The target is a bacterial protein containing a DUF4926 domain, a domain of unknown function, and the sequence shown may be only one domain of it. The binder is a nanobody of 121 residues. Every structure here is a computed model, and so is every binding effect: each is a prediction, not a laboratory measurement.

Target sequence: MKFKLYQEVVLLSDILEKNLKKGDIATVIDFHPSKHTADGYSLEVFNALGDTIAVLTLPESGIDELKESEVLSIRVLENI

Starting binder sequence: QVQLQESGGGLVQAGGSLRLSCAASRSDVRILEANWYRQPPGMQRELVATIKGAGRTNYADSVKGRFTISRDRARNTVYLQMNSLKPEDTGVYYCNAKVFYRDTGDTRNYWGQGTQVTVSS

A model of the two together, with the target as the first chain:
């Protein structure tokens, strides 16, 4: 598996139905190997206080590792 | 249905310790976050400890410094370590957990059935 369990990753696209955007940080909480398609990862997204605000599954191509060249910043969640 | 099973309760003398466990034994779910509640005799259920998805913990003032909530993701289990027990800690302890379903990613909250803790003086 390319990403380890409980590793932090970055979303590569918006997930509008979950109010998530490209650049949001997630934690890998499960792995779904596939023989015929890309592997999948279940992800947990937290707010700044550590509450879980979303759980979702994306293909490997939908996430990437954090890089030394990147600085984290705050994105304010929109009201419902 | 997911079943949360508490264990580790019992009778203990004041000053003693107990460790409660709350397990989700199905392989198709994972515990994300959890709470321990207790219901003292003749009283309403009250929150004792919380562990959030990211691992941050919170405690009721009455147990702070004596109780520790933790989780073991590999065993799909949440614990409550209870030290320096007092008679007022007597009650039925309930696990409440948010789980996610591995195949769908859906989340849902469940309660355990409770485990009795009795602290004698």
């Amino acid at each position: 598996m390319k990403f380890k369990l409980y590793q932090e990753v970055v979303l590569l696209s918006d997930i509008l139905e979950k109010n998530l955007k490209k650049g949001d940080i997630a934690t890998v909480i499960d792995f779904h190997p596939s023989k015929h398609t890309a592997d999948g990862y279940s992800l947990e997204v937290f707010n700044a206080l550590g509450d879980t605000i979303a759980v979702l599954t994306l293909p490997e191509s939908g996430i990437d590792e954090l890089k030394e060249s990147e600085v984290l910043s705050i994105r304010v969640l929109e009201n419902i | 249905q997911v079943q949360l099973q508490e264990s580790g309760g019992g009778l203990v003398q004041a000053g003693g310790s107990l460790r409660l466990s709350c397990a989700a034994s199905r392989s198709d779910v994972r515990i994300l976050e959890a709470n321990w509640y207790r219901q003292p005799p003749g009283m309403q259920r009250e929150l004792v400890a919380t562990i959030k998805g990211a691992g941050r913990t919170n405690y009721a003032d009455s147990v702070k410094g004596r109780f520790t909530i933790s989780r073991d993701r590999a065993r799909n289990t949440v614990y409550l370590q209870m030290n320096s027990l007092k008679p007022e800690d007597t009650g039925v302890y309930y696990c409440n957990a948010k789980v996610f379903y591995r195949d769908t990613g859906d989340t849902r909250n469940y309660w355990g059935q409770g485990t009795q803790v009795t602290v004698s003086s």

Numbering runs sequentially along each chain as shown, not by an antibody scheme.

The site on the target is a patch of strands, including Tyr6, Ile29 to His32, Ser42, Glu44, Phe46, Val55 and Thr57, edged by the loop from Ala48 to Thr52. It mixes greasy side chains with acids: Asp30, Glu44 and Asp51.

In the starting model, the binder's CDR2 lies along the loop. Lys52 pairs with target Asp51, Ala54 bonds backbone to backbone with Gly50, and Arg56 reaches the backbone of Leu49. In CDR3, Phe100 covers Ile29, Asp30 and Val55, Arg102 pairs with Asp30, and Thr107 rests on Val55. Framework Arg73 lies against Tyr6. This design is the first parent.

## Variant 1: positions 32 and 107

The edits are leucine 32 to isoleucine in CDR1 and threonine 107 to alanine in CDR3. Leu32 only grazes target Ile29, Glu44 and Val55; Thr107 sits against Val55.

Annotation: Leu32 to isoleucine with Thr107 to alanine // probably a worse binder. The parent stays. Ile32 still makes only light contact, while Ala107 loses its steady hold on Val55. The smaller side chain at 107 may explain part of the drop, but the two edits are not separated.

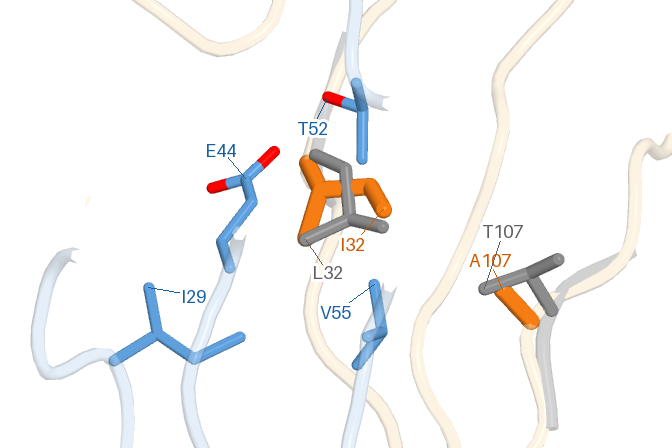
Leucine 32 to isoleucine and threonine 107 to alanine near target Ile29, Glu44, Thr52 and Val55, with the old side chains gray, the new ones orange and the target's residues blue. These views use one predicted model apiece and draw its polar contacts as dashes; a bond that most other predictions lack is treated as absent in the text.

## Variant 2: positions 53 and 56

Both edits are in CDR2: glycine 53 to arginine and arginine 56 to methionine. Gly53 lies lightly over target Glu44, Phe46, Gly50 and Thr52. Arg56 rests on Leu49 and hydrogen-bonds to its backbone.

Gly53 to arginine, Arg56 to methionine: likely much worse binding. The parent stays. The model gives no trustworthy placement for either new residue, so contacts cannot explain the result. Bulk at 53 and the lost polar group at 56 are both plausible causes.

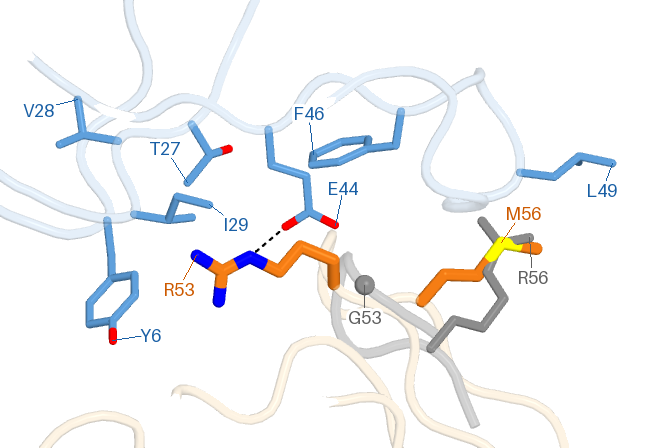
Glycine 53 to arginine and arginine 56 to methionine, with target Tyr6, Glu44, Phe46 and Leu49 among the residues drawn.

## Variant 3: positions 102 and 105

Here arginine 102 becomes asparagine and glycine 105 becomes tryptophan, both in CDR3. Arg102 forms a salt bridge with target Asp30; Gly105 touches Val55 slightly.

What is modeled in this case is the pair of edits, and it appears to impair binding to the target. The parent stays. Trp105 gains broad contact with Thr52 to Val55, but Asn102 has no steady partner. Asparagine is uncharged and cannot replace the salt bridge, a loss the added aromatic surface apparently does not repay.

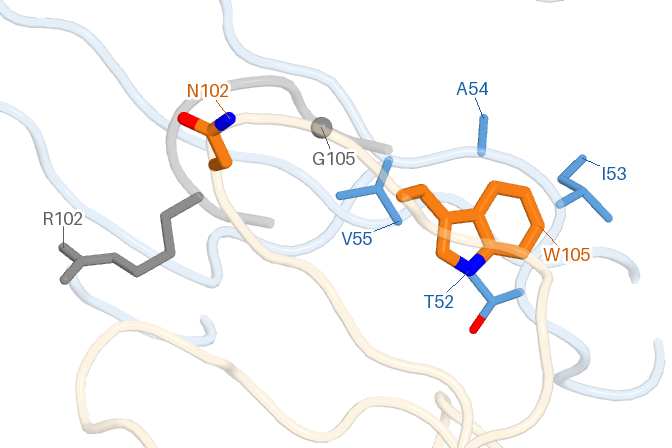
Arginine 102 to asparagine and glycine 105 to tryptophan, with the old binder laid onto the new pose and target Thr52, Ile53, Ala54 and Val55 drawn.

## Variant 4: position 53

Glycine 53 to aspartate is a single edit, at the CDR2 residue lying close over target Glu44, Phe46, Gly50 and Thr52.

It is binding to the target that is assessed for the Gly53 to aspartate variant; the variant is predicted to bind far less strongly than the running best. The parent stays. Asp53 has no reliable modelled position. A likely reason is that it puts a side chain, and a negative charge, where glycine has neither, with Glu44 nearby.

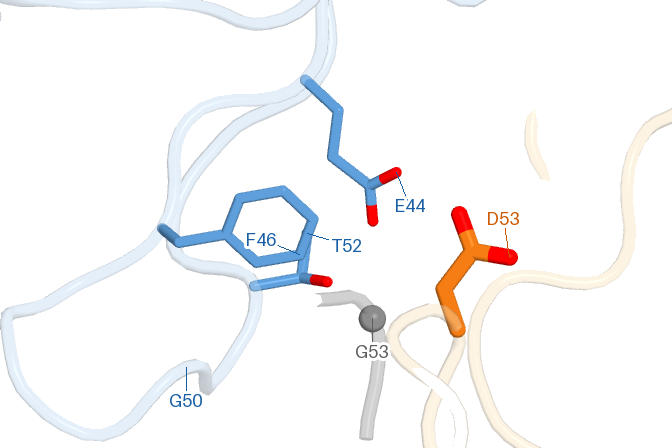
Glycine 53 to aspartate beside target Glu44, Phe46, Gly50 and Thr52.

## Variant 5: position 33

The edit is glutamate 33 to lysine in CDR1. Glu33 makes only slight contact with target Thr52.

Annotation: Glu33 to lysine // probably a better binder. This variant becomes the parent. Lys33 itself holds no steady contact, though Lys52 now hydrogen-bonds to the backbone of Leu49. The likely gain is in charge: a negative residue leaves a neighborhood that already holds target Glu44 and Asp51, and a positive one arrives.

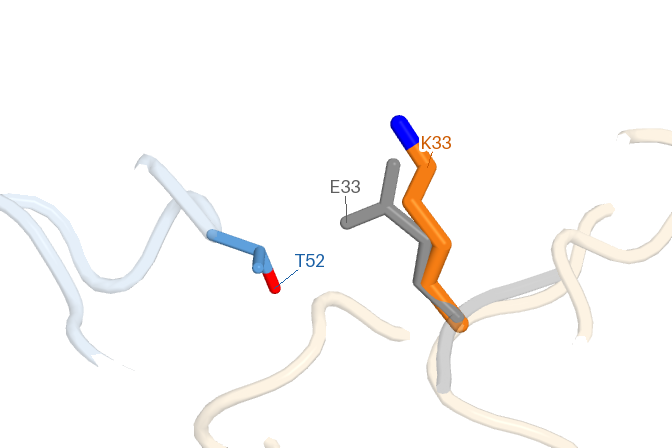
Glutamate 33 to lysine beside target Thr52.

## Variant 6: positions 54 and 56

In CDR2, alanine 54 becomes methionine and arginine 56 becomes threonine. Ala54 rests on target Phe46 and Gly50 and shares a backbone bond with Gly50. Arg56 hydrogen-bonds to the backbones of Ala48 and Leu49.

Ala54 to methionine, Arg56 to threonine: likely worse binding. The parent stays. Met54 keeps all the contacts of Ala54, whereas Thr56 keeps none of Arg56's. The short threonine probably cannot reach the loop, though the edits are tested only together.

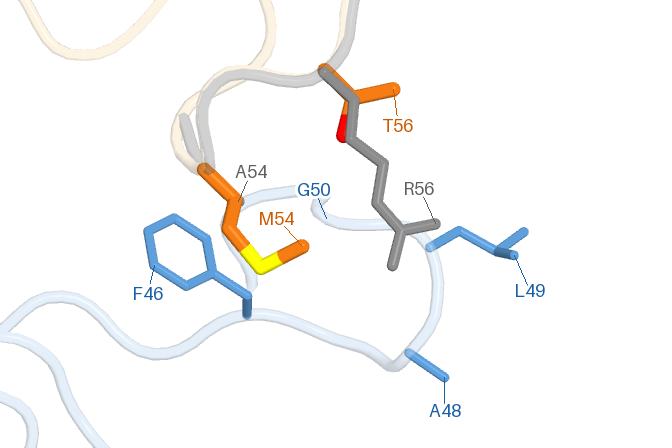
Alanine 54 to methionine and arginine 56 to threonine near target Phe46, Ala48, Leu49 and Gly50.

## Variant 7: positions 105 and 109

Two CDR3 edits: glycine 105 to leucine and asparagine 109 to aspartate. Gly105 brushes target Val55; Asn109 has no steady contact.

What is modeled in this case is Gly105 to leucine with Asn109 to aspartate, and it appears to leave binding to the target about unchanged. The parent stays. Leu105 now lies on His32 and Thr57, and Leu32 settles on Glu44. Asp109 still touches nothing steadily. The contacts do not show why the added greasy surface brings no predicted gain.

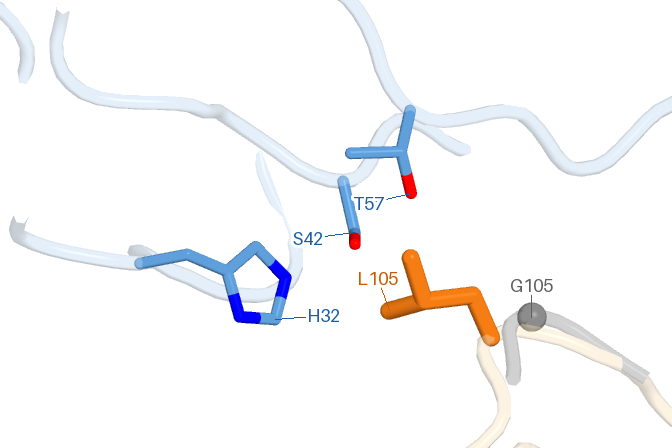
Glycine 105 to leucine near target His32, Ser42 and Thr57.

## Variant 8: position 100

Phenylalanine 100 to tyrosine adds one hydroxyl at the center of CDR3. Phe100 covers target Ile29, Asp30, Ser42 and Val55.

It is binding to the target that is assessed for the Phe100 to tyrosine variant; the variant is predicted to bind far less strongly than the running best. The parent stays. Tyr100 gains a hydrogen bond to Ser42, yet CDR2 shifts: Lys52 leaves Asp51, and Ala54 loses Phe46 and its backbone bond to Gly50, which passes to Gly53. The disturbed CDR2 probably costs more than the new bond returns.

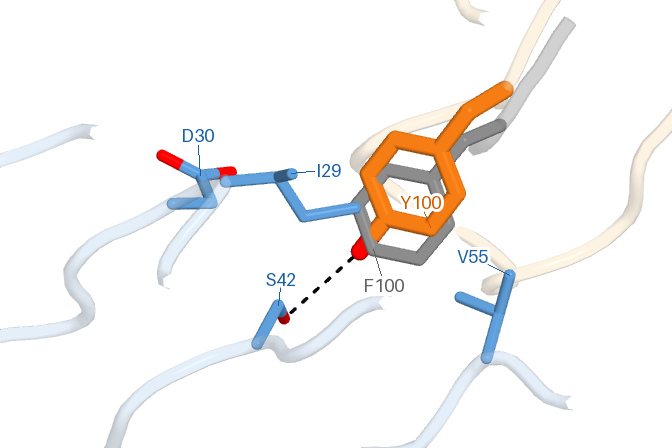
Phenylalanine 100 to tyrosine among target Ile29, Asp30, Ser42 and Val55.

## Variant 9: position 53

Glycine 53 to phenylalanine places a large aromatic ring at the close CDR2 position over target Glu44, Phe46, Gly50 and Thr52.

Annotation: Gly53 to phenylalanine // probably a much worse binder. The parent stays. Phe53 has no dependable placement in the model. Size is the likely problem, since glycine leaves little space between binder and target here.

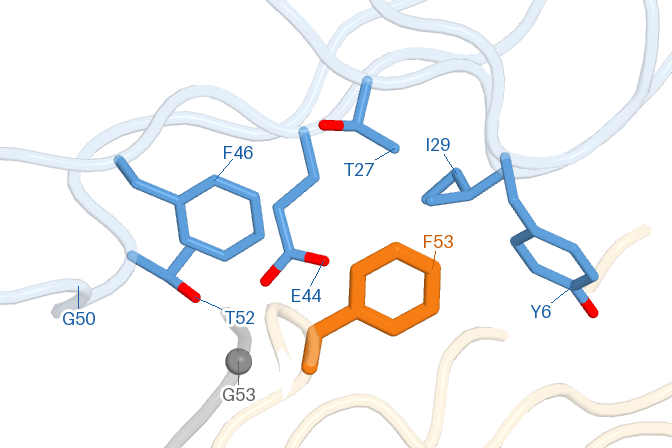
Glycine 53 to phenylalanine, with target Tyr6, Glu44, Phe46 and Gly50 among the residues drawn.

## Variant 10: positions 100 and 107

Phenylalanine 100 to tyrosine returns, now with threonine 107 to valine. Phe100 spans target Ile29, Asp30, Ser42 and Val55; Thr107 rests on Val55.

Phe100 to tyrosine, Thr107 to valine: likely much worse binding. The parent stays. Val107 keeps the Val55 contact and Tyr100 again bonds to Ser42, but Lys52 and Ala54 lose the same contacts as in the tyrosine-only variant. That shared CDR2 loss is the likelier cause.

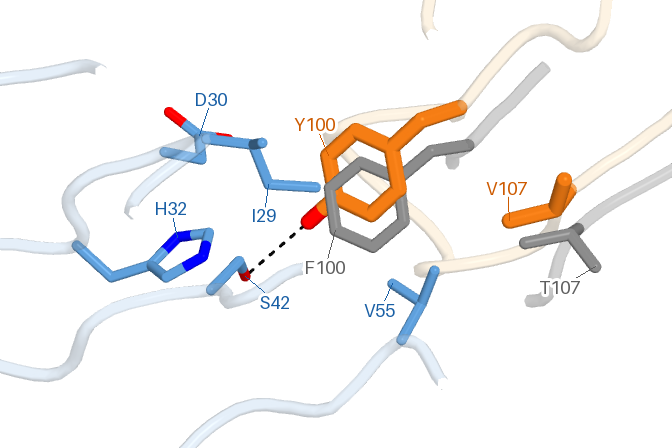
Phenylalanine 100 to tyrosine and threonine 107 to valine near target Ile29, Asp30, His32, Ser42 and Val55.

## Variant 11: positions 30 and 105

Arginine 30 to lysine in CDR1 joins glycine 105 to leucine in CDR3. Arg30 forms a salt bridge with target Asp30; Gly105 only brushes Val55.

What is modeled in this case is Arg30 to lysine with Gly105 to leucine, and it appears to enhance binding to the target. This variant becomes the parent. Lys30 keeps the salt bridge and adds a hydrogen bond to the backbone of Ile29. Leu105 covers Thr57, and Leu32 rests on Glu44. Keeping the positive charge opposite Asp30 probably matters, but the gain cannot be assigned to either edit.

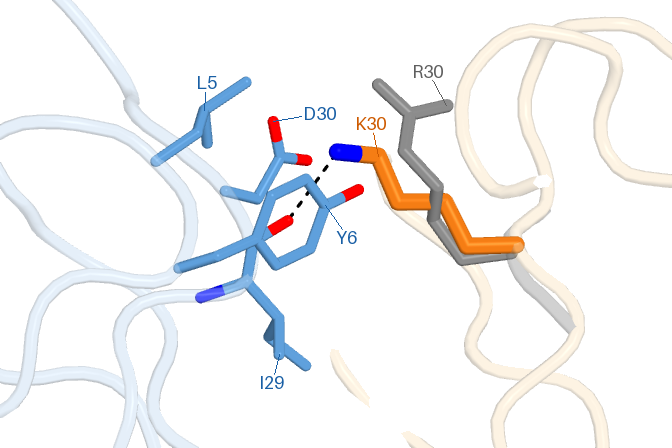
Arginine 30 to lysine near target Leu5, Tyr6, Ile29 and Asp30.

## Variant 12: positions 52 and 105

Lysine 52 becomes phenylalanine and leucine 105 becomes isoleucine. Lys52 pairs with target Asp51 and hydrogen-bonds to the backbone of Leu49; Leu105 lies on Thr57.

It is binding to the target that is assessed for the Lys52 to phenylalanine, Leu105 to isoleucine variant; the variant is predicted to bind less strongly than the running best. The parent stays. Ile105 touches Leu56 and Thr57. Phe52 still lies on Asp51 but, being uncharged, cannot form the salt bridge. Lys33 picks up that pairing, apparently without full compensation.

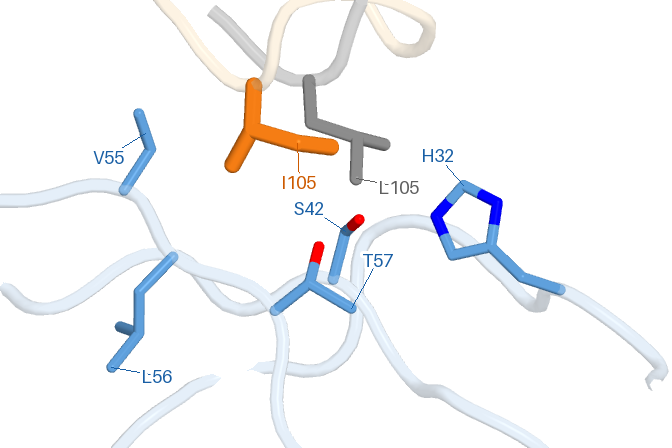
Leucine 105 to isoleucine near target His32, Ser42, Val55, Leu56 and Thr57.

## Variant 13: positions 54 and 56

Alanine 54 to aspartate and arginine 56 to methionine both fall in CDR2. Ala54 holds target Phe46 and Gly50, with a backbone bond to Gly50; Arg56 holds Leu49 and its backbone.

Annotation: Ala54 to aspartate with Arg56 to methionine // probably a worse binder. The parent stays. Asp54 still touches Phe46 and Gly50 but loses the backbone bond, and Met56 has no steady contact. Methionine lacks arginine's polar, charged end, a likely part of the loss.

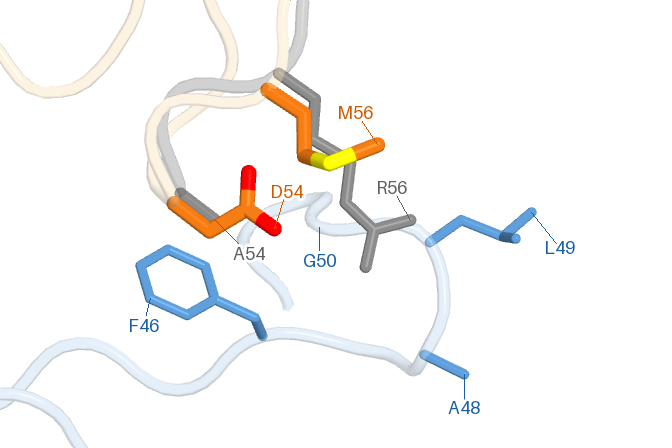
Alanine 54 to aspartate and arginine 56 to methionine near target Phe46, Ala48, Leu49 and Gly50.

## Variant 14: positions 30 and 56

Lysine 30 becomes asparagine and arginine 56 becomes tyrosine. Lys30 pairs with target Asp30 and bonds to the backbone of Ile29; Arg56 grips Leu49 and its backbone.

Lys30 to asparagine, Arg56 to tyrosine: likely much worse binding. The parent stays. Asn30 bonds to Tyr6 and the Ile29 backbone, but without a charge it has no salt bridge to Asp30. Tyr56 keeps only the surface contact with Leu49. Both losses may contribute.

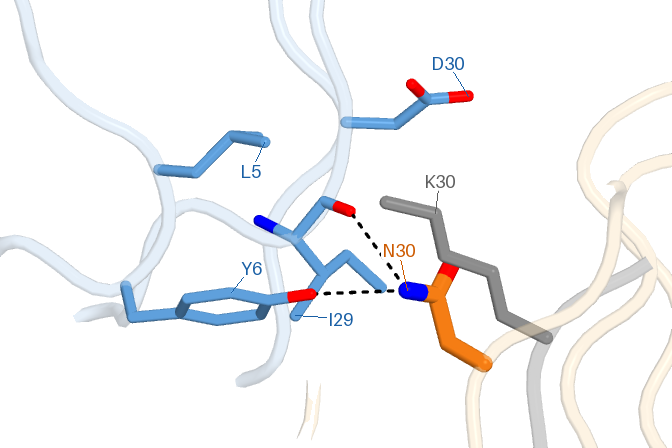
Lysine 30 to asparagine near target Leu5, Tyr6, Ile29 and Asp30.

## Variant 15: positions 100 and 101

Phenylalanine 100 to tyrosine appears again, this time with tyrosine 101 to leucine. Phe100 covers target Ile29, Ser42 and Val55; Tyr101 has no steady contact.

What is modeled in this case is Phe100 to tyrosine with Tyr101 to leucine, and it appears to enhance binding to the target. This variant becomes the parent. Tyr100 bonds to both Asp30 and Ser42, and Lys33 now pairs with Asp51. Leu101 still touches nothing steadily. Unlike in the earlier tyrosine variants, Ala54 keeps its contacts, which may be why the hydroxyl now pays. Whether Leu101 or the changed parent allows this is unresolved.

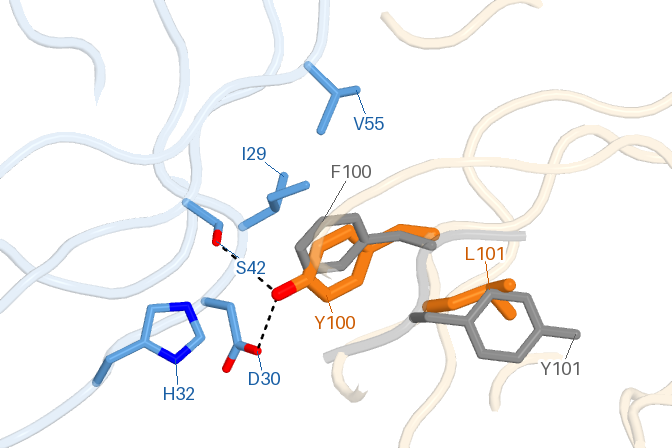
Phenylalanine 100 to tyrosine and tyrosine 101 to leucine near target Ile29, Asp30, His32, Ser42 and Val55.

## Variant 16: positions 32 and 33

Both edits are in CDR1: leucine 32 to tryptophan and lysine 33 to tyrosine. Leu32 rests on target Glu44; Lys33 pairs with Asp51.

It is binding to the target that is assessed for the Leu32 to tryptophan, Lys33 to tyrosine variant; the variant is predicted to bind far less strongly than the running best. The parent stays. Neither aromatic residue is placed reliably. Tyrosine cannot supply lysine's positive charge, and tryptophan is much bulkier than leucine; either could be responsible.

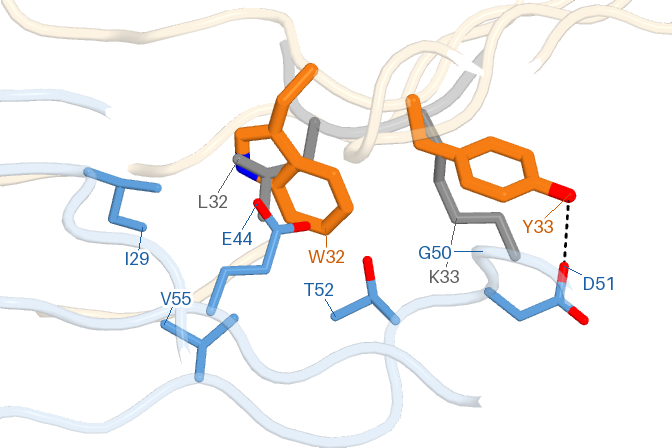
Leucine 32 to tryptophan and lysine 33 to tyrosine, with target Glu44, Gly50, Asp51 and Thr52 among the residues drawn.

## Variant 17: positions 53 and 102

Glycine 53 becomes tryptophan and arginine 102 becomes tyrosine. Gly53 lies lightly over target Glu44, Phe46, Gly50 and Thr52; Arg102 pairs with Asp30.

Annotation: Gly53 to tryptophan with Arg102 to tyrosine // probably a much worse binder. The parent stays. The model settles on no position for either residue. Bulk at 53 and the missing charge at 102 are both likely costs, and they are not separated.

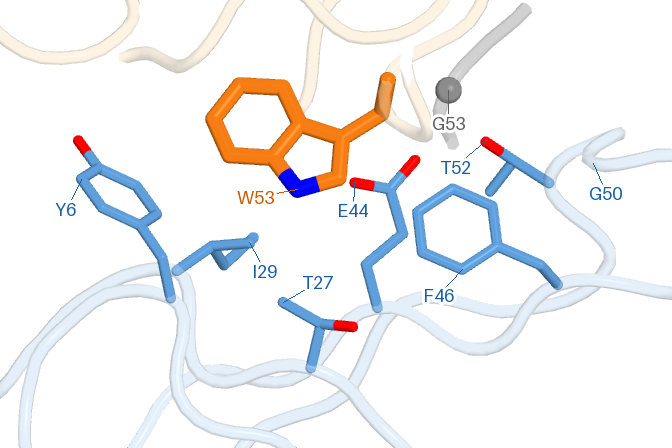
Glycine 53 to tryptophan, with target Tyr6, Glu44, Phe46 and Gly50 among the residues drawn.

## Variant 18: positions 53 and 54

Neighboring CDR2 residues change: glycine 53 to leucine and alanine 54 to valine. Gly53 skims target Glu44, Phe46, Gly50 and Thr52; Ala54 touches Phe46 and bonds backbone to backbone with Gly50.

Gly53 to leucine, Ala54 to valine: likely much worse binding. The parent stays. Leu53 finds greasy contacts with Tyr6, Thr27 and Phe46, but Val54 loses Gly50, Lys52 leaves Asp51, Tyr100 leaves Val55 and Leu105 leaves Thr57. The added bulk probably displaces the rest of the interface.

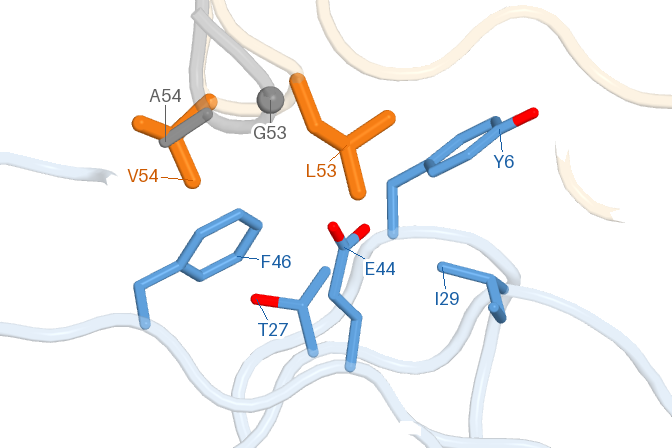
Glycine 53 to leucine and alanine 54 to valine, with the old binder laid onto the new pose and target Tyr6, Thr27, Ile29, Glu44 and Phe46 drawn.

## The final design

The best design overall is the variant 15 sequence. It carries lysine 30, lysine 33, tyrosine 100, leucine 101 and leucine 105, and is predicted to bind far better than the starting design.

Final binder sequence: QVQLQESGGGLVQAGGSLRLSCAASRSDVKILKANWYRQPPGMQRELVATIKGAGRTNYADSVKGRFTISRDRARNTVYLQMNSLKPEDTGVYYCNAKVYLRDTLDTRNYWGQGTQVTVSS

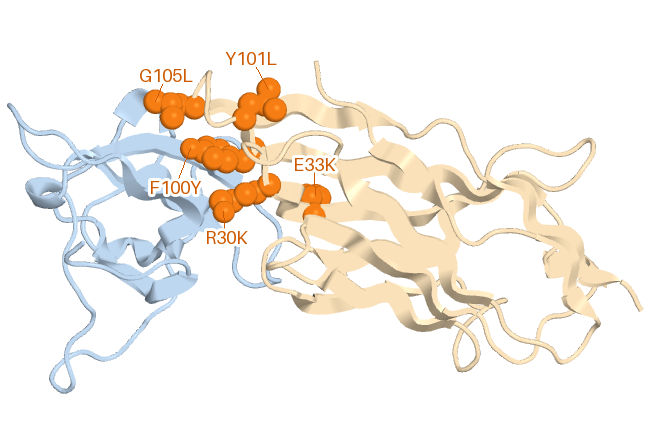
The whole final complex, with the target pale blue, the binder pale orange and the side chains that differ from the start shown as orange spheres.

## What this target wants from a binder

The predictions favor positive charge facing the target's acids. Lysine at 33 is the clearest case, since it improves the design alone. Lysine at 30 and arginine at 102 sit opposite Asp30, and lysine at 52 opposite Asp51; every uncharged replacement tried at these positions ranks worse, though always alongside another edit.

Position 53 should stay glycine. Aspartate and phenylalanine each fail badly alone, and arginine, tryptophan and leucine fail in pairs. Next to it, small alanine at 54 keeps the backbone bond to Gly50, and arginine at 56 suits the Leu49 loop; replacements at both score worse, but never in isolation.

Position 100 wants an aromatic ring over Ile29 and Val55. Tyrosine adds polar bonds to Asp30 and Ser42, but it is favored only in the later parent with leucine 101, and strongly disfavored before that. Leucine at 105 offers greasy contact with Thr57, with a benefit that is plausible but not isolated. Threonine at 107 serves well against Val55, and leucine at 32 is better left alone on present evidence.

What to avoid is bulk at position 53, loss of positive charge near Asp30 and Asp51, and any new CDR3 contact that pulls CDR2 away from the Gly50 loop.